# Side-chain swaps in a nanobody against ClpS

The target is the ATP-dependent Clp protease adapter protein ClpS from Sphaerotilaceae.

Target sequence: MTEQTSSQIKNLLSQIAESRWQAVASAVDLTAAHQKNGQSVKTVQEAEFLMLAADPPPVYKVVLINDDFTPMEFVIFILQHFFHLNLDESTRIMLKIHHEGRGICGVYSKDVALTKVDQVSMAAKNAGHPLQCIMEAE

Starting nanobody, numbered sequentially along the chain: EVQLVESGGGLVQPGGSLRLSCVGSGRIRDINYLGWYRQAPGQEPEFLARISSDDGTSYADSVKGRFTISRDLAKSTVYLQMDYLKPEDTAVYYCNAKTETGGTIAWGQGTQVTVSS

Modelled complex:
Amino acid sequence: MTEQTSSQIKNLLSQIAESRWQAVASAVDLTAAHQKNGQSVKTVQEAEFLMLAADPPPVYKVVLINDDFTPMEFVIFILQHFFHLNLDESTRIMLKIHHEGRGICGVYSKDVALTKVDQVSMAAKNAGHPLQCIMEAE
Amino acid sequence: EVQLVESGGGLVQPGGSLRLSCVGSGRIRDINYLGWYRQAPGQEPEFLARISSDDGTSYADSVKGRFTISRDLAKSTVYLQMDYLKPEDTAVYYCNAKTETGGTIAWGQGTQVTVSS
């Protein structure tokens, strides 16, 4: 992707902020939850026993890392769009990232967390920002 | 650094098949996850498939049963086999790589797939 698409990228990010990424992100979250329950369970009683007897599946926190170059408003956009945080929550987490070097954006199943990291990575790359996103087991 | 190069895109008729390849080079030992995404004009990027270093796979519901991710470790290549292609599959297809901690370390430049009669 070349520099001549900067205006097109801004327009796309604007559209993304309106609604479509939320629909895609919700579909991805639903897909990951559905895939996680891929093993058949034969009775309600058996399902309750399996849930009580099994270790819970691991969950992962998705973390944004501070840098000196990514605009604060872009971080707020990422938090609102990909992590569905309201303005107050997004501002608080953005300030935490700025002051503490990192901030937790949400906690998800492994596959959802991996996808969130990729979505943020692509959005940052397309916007020309070095913003880093990682995940850590909780 | 890791470099990824996609190939295998092209024009195909509805109902046809394509196999995309993504060849990795550089510090490929750091790669723990390889994935495929696509983006159509005016659309947001869409997750398609992912394979982990232990060969665990994950698919988006929109392509499950039609698309298959696989890899060849000897060739440092990940594949996306796409069957029963539809006009809605028309997009630029990207592969990516992630570290063990899930950080994204590389995106390919993309390969165009066009499904049209």

All structures and binding outcomes here are computed predictions, with nothing measured at the bench.

## CDR3 and CDR1

The first mutant is K98→F in the nanobody's CDR3. The lysine lies against target L114 and D118, hydrogen-bonding to the L114 backbone and forming a salt bridge with D118. This variant gives a large loss in predicted affinity. No reliable pose emerges, but a rigid ring may fit poorly where a flexible chain sat. The starting sequence remains the working design.

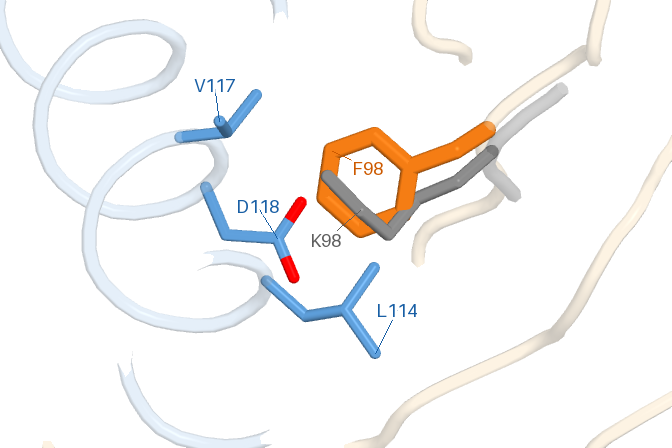
K98→F near target L114, V117 and D118, with the old side chain gray, the new one orange and target residues blue. Throughout, dashed lines are the polar contacts of just the one model drawn; the text follows the consensus of the predictions, so the two can differ.

Next is G102→S, at a CDR3 glycine that only grazes target L114, V117 and M135. With this modification, predicted affinity rises, and the mutant becomes the working design. S102 makes a backbone hydrogen bond to target Q132, while binder K98 stops packing against target D118. Serine is less flexible than glycine, so it may steady the loop.

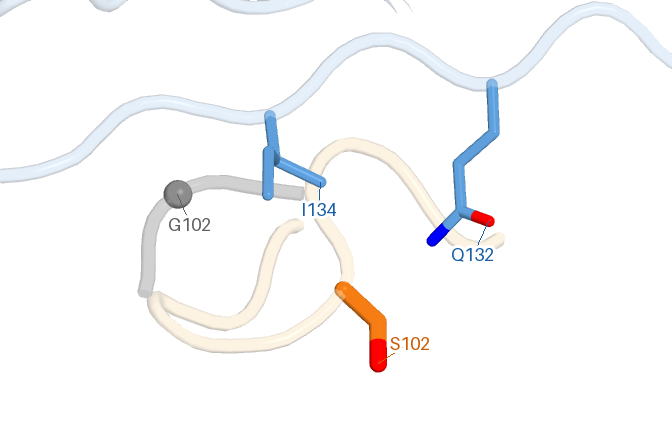
G102→S with target Q132 and I134.

K98→W replaces a lysine that now rests on target L114 and V117 and still pairs with D118. Engineer this in, and ClpS is expected to find the nanobody a far looser partner. The complex cannot be modelled with confidence. As with phenylalanine, aromatic bulk is a plausible culprit.

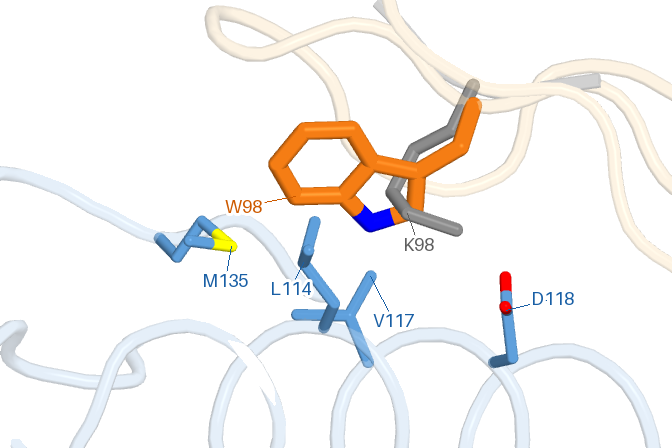
K98→W with target L114, V117, D118 and M135.

In CDR1, Y33→F takes the hydroxyl off a tyrosine that hydrogen-bonds to target K110 and leans on K110 and L114. In terms of predicted binding, this is a long step back from the working design. There is no dependable pose to inspect, but since the ring is kept, the hydroxyl's bond probably matters.

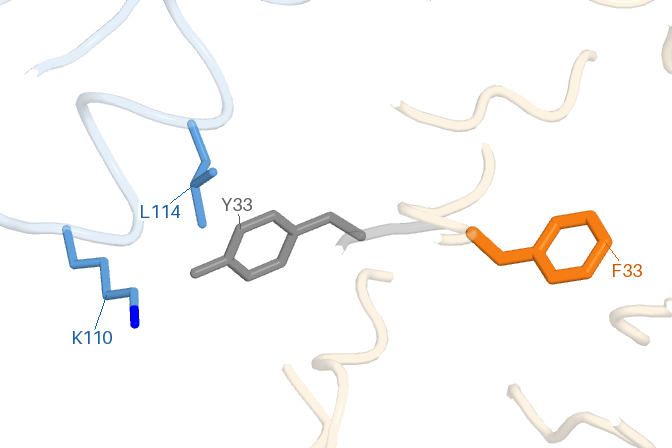
Y33→F with target K110 and L114.

Back in CDR3, S102→R changes the residue that makes the backbone hydrogen bond to target Q132. The result is a gain in predicted affinity, so R102 is carried forward. Arginine makes the same bond and shows no additional contact, which leaves the gain unexplained.

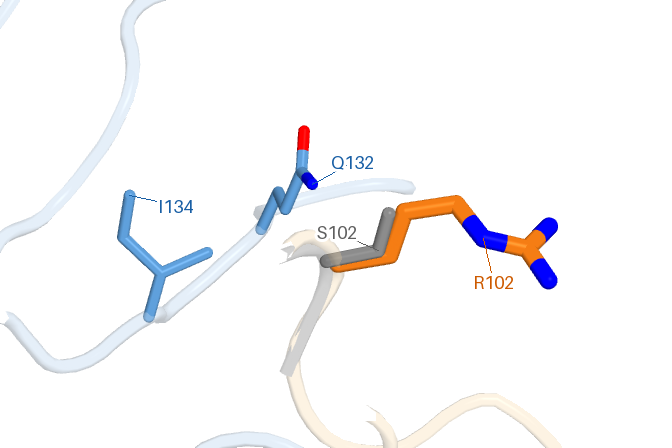
S102→R with target Q132 and I134.

## CDR2 and CDR3 along the D111 to D118 helix

R50→N alters a CDR2 arginine that forms salt bridges with target D111 and D118, hydrogen-bonds to T115 and lies against L114. Through this swap, computed affinity falls sharply. No convincing binding mode is found. Asparagine is neutral and probably too short to span the two aspartates.

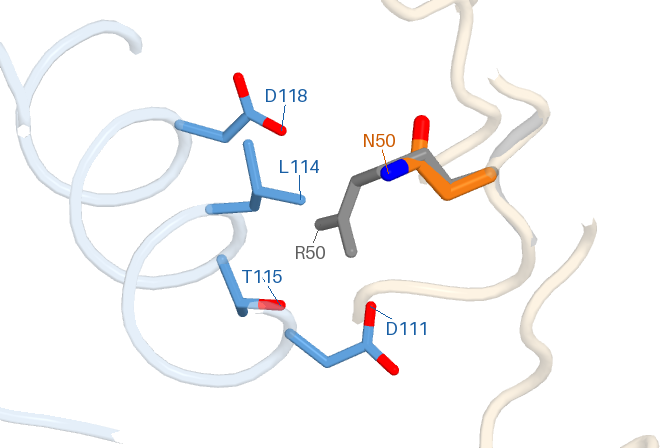
R50→N with target D111, L114, T115 and D118.

R102→T and T104→A come together. Binder R102 has the backbone bond to target Q132, while binder T104 hydrogen-bonds to target D118 and sits against S121. With both built in, the target is predicted to get a much weaker partner. The pose is uncertain. Alanine cannot replace the threonine's hydrogen bond, though either swap could be responsible.

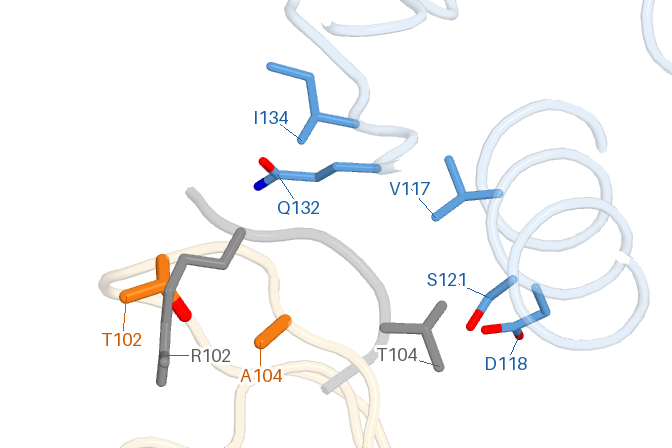
R102→T and T104→A with target V117, D118, S121, Q132 and I134.

S58→N enlarges a CDR2 serine that hydrogen-bonds to target D111. For modelled binding, it is a major setback relative to the working design. Yet N58 keeps the hydrogen bond and also packs against D111, so the contacts do not account for the drop.

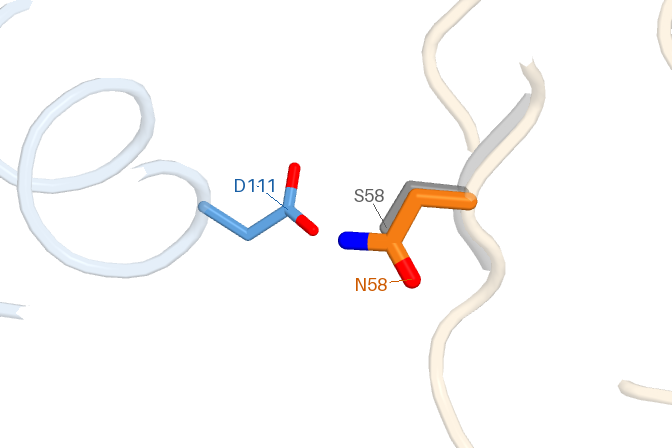
S58→N with target D111.

The next mutant combines N96→S and K98→L. The asparagine hydrogen-bonds to target D118, and the lysine pairs with that aspartate while touching L114 and V117. This variant shows a predicted affinity gain, and both swaps join R102 in the working design. S96 keeps the bond to target D118, and L98 keeps the L114 and V117 packing without the salt bridge. Leucine may suit that hydrophobic patch while avoiding aromatic bulk, but neither swap is tried alone, so neither gets sole credit.

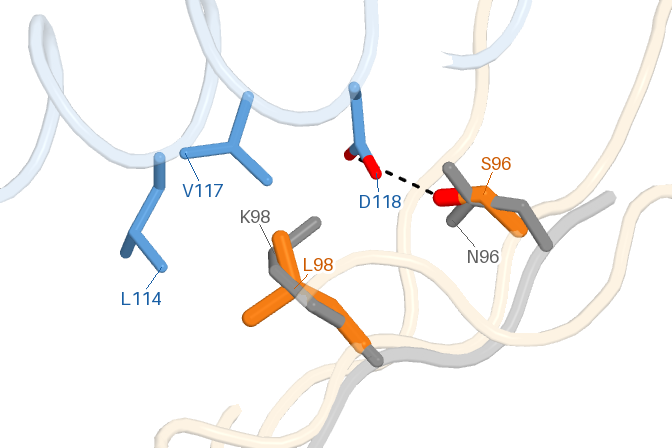
N96→S and K98→L with target L114, V117 and D118.

E100→R is paired with T104→S. The glutamate only brushes target K110 and M135, whereas the threonine hydrogen-bonds to D118 and now packs against D118 and S121. Modified this way, the nanobody loses much of its predicted affinity. Its placement is unreliable. Arginine might repel target K110, serine might pack less well, or both.

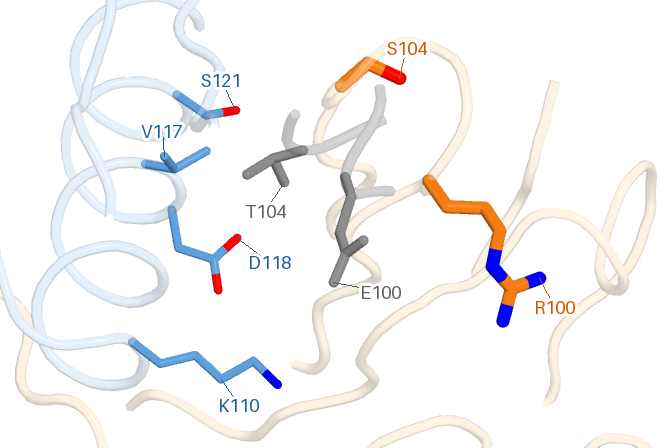
E100→R and T104→S with target K110, V117, D118 and S121.

T104→V keeps the shape that fits against target D118 and S121, but puts a methyl in place of the hydroxyl bonded to D118. If it goes in, ClpS is expected to hold the nanobody far more loosely. V104 packs against target V117, D118 and S121, but its hydrogen bond is gone, and binder S96 loses its bond to D118 too. This suggests that an aspartate covered by the binder needs polar partners that packing cannot replace.

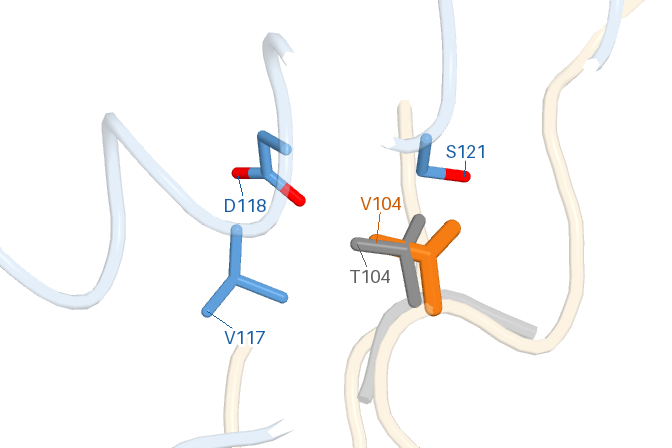
T104→V with target V117, D118 and S121.

R50→P removes the arginine that links target D111 and D118 and also contacts L114 and T115. On predicted binding, it lands far behind the working design. No trustworthy pose results. Like asparagine, proline cannot form the salt bridges, and it may also distort the binder's backbone.

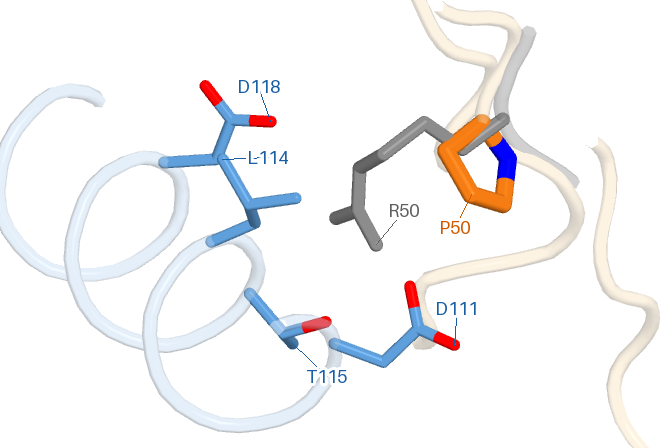
R50→P with target D111, L114, T115 and D118.

S96→T and T104→M both change residues that hydrogen-bond to target D118, with the threonine also nestled against D118 and S121. The double mutant brings a heavy loss in computed affinity. Its contacts cannot be assigned reliably. Methionine lacks a hydroxyl, echoing the valine result, although the extra methyl at binder position 96 could contribute.

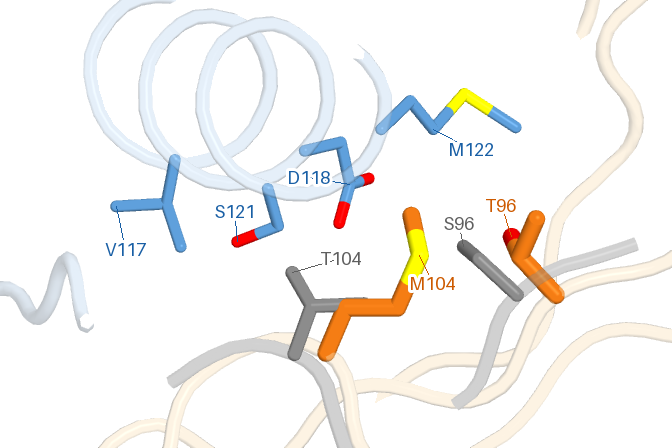
S96→T and T104→M with target V117, D118, S121 and M122.

Y33→F returns, this time with S96→L. The tyrosine bonds to target K110 and rests on K110 and L114, and the serine bonds to D118. With these changes, predicted affinity drops steeply. The nanobody has no well-defined placement. Both swaps remove a hydroxyl, but Y33→F was already costly alone, so this says little about L96.

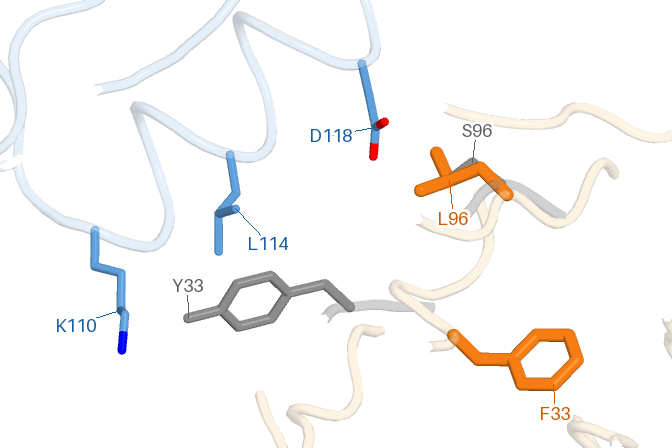
Y33→F and S96→L with target K110, L114 and D118.

## Around CDR3, between the target's helix and strand

S58→D comes with G103→F. The serine hydrogen-bonds to target D111, and the CDR3 glycine lightly touches V117, C133 and I134. Build in both, and the target is predicted to find a far poorer partner. No clear pose emerges. Repulsion between binder D58 and target D111 is plausible, as is crowding by the new ring.

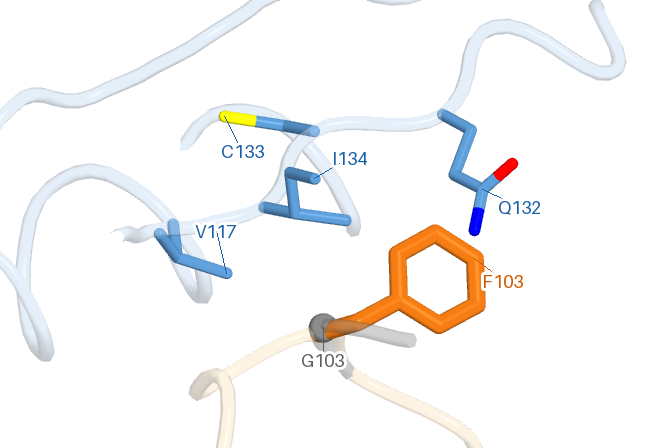
G103→F with target V117, Q132, C133 and I134.

T101→V and T104→S change two CDR3 threonines. The first just skims target I134, and the second bonds to D118 and packs against D118 and S121. In terms of expected binding, the pair is a big step down from the working design. V101 still hardly reaches target I134, and S104 keeps its D118 contacts but loses S121. In the framework, binder W107 loses its hydrogen bond to target S121 and its packing on K125, although binder P45 gains a backbone bond to target Q119. The methyl of T104 may help seat this region, but V101 cannot be ruled out.

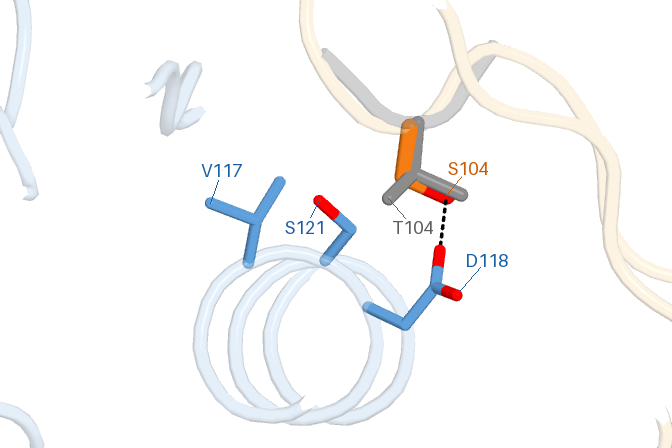
T104→S with target V117, D118 and S121.

G103→Y, on its own, replaces the glycine that grazes target V117, C133 and I134. The variant shows a large predicted affinity loss. Without a credible pose the reason is a guess: there may be no room for a ring, or the loop may need glycine's backbone freedom.

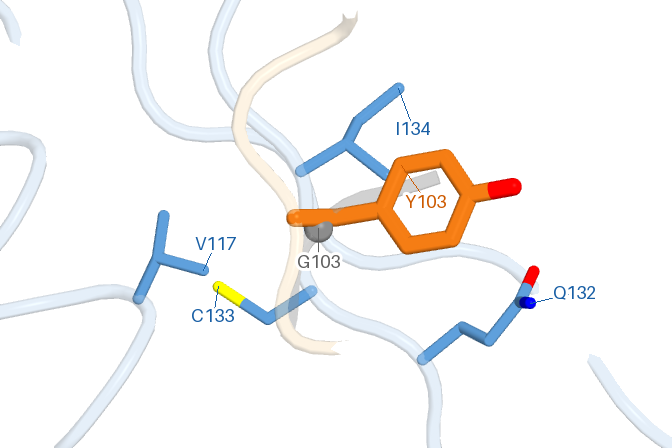
G103→Y with target V117, Q132, C133 and I134.

L98→S shrinks the leucine lying against target L114 and V117. With this swap, modelled affinity falls a long way. S98 makes only glancing contact with target L114 and D118, and a new salt bridge between binder E100 and target K110 does not compensate. Together with the aromatic mutants, this suggests the position needs a medium-sized aliphatic chain.

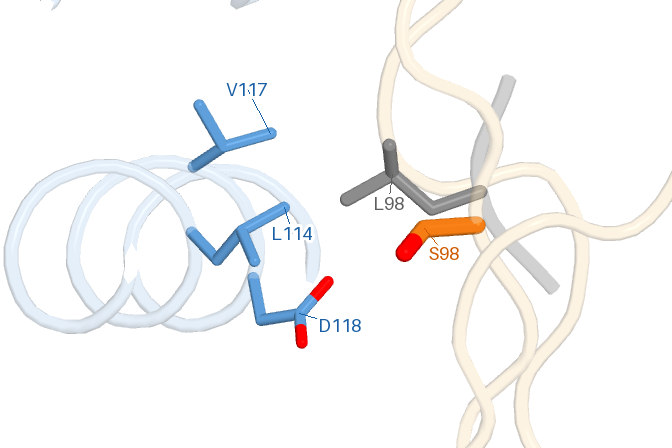
L98→S with target L114, V117 and D118.

## The whole interface

The best design carries N96→S, K98→L and G102→R, the last reached by way of serine. It is predicted to bind far better than the starting nanobody, with a confidently modelled interface.

Final sequence: EVQLVESGGGLVQPGGSLRLSCVGSGRIRDINYLGWYRQAPGQEPEFLARISSDDGTSYADSVKGRFTISRDLAKSTVYLQMDYLKPEDTAVYYCSALTETRGTIAWGQGTQVTVSS

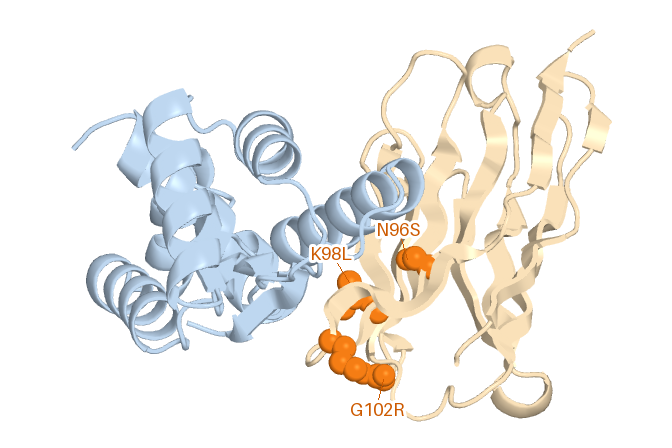
The final complex, with ClpS pale blue, the nanobody pale orange and side chains that differ from the start as orange spheres.

The predictions favor a binder that gives the target helix's charged residues polar partners. Binder R50 spans target D111 and D118, the small S58 bonds to D111, and Y33 offers its hydroxyl to target K110. Binder Y37, S96 and T104 surround target D118 with hydroxyls.

Beside that network, they favor leucine at binder position 98, alongside S96, to cover target L114 and V117. Arginine does best among the residues tried at 102, and glycine is worth keeping at 103. Framework P45, Y94 and W107 cover target M122, although these, like Y37, are never varied.

The predictions argue against aromatic rings at binder positions 98 and 103, serine at 98, asparagine at 58, losing the arginine at 50, and removing the hydroxyl at 33 or 104.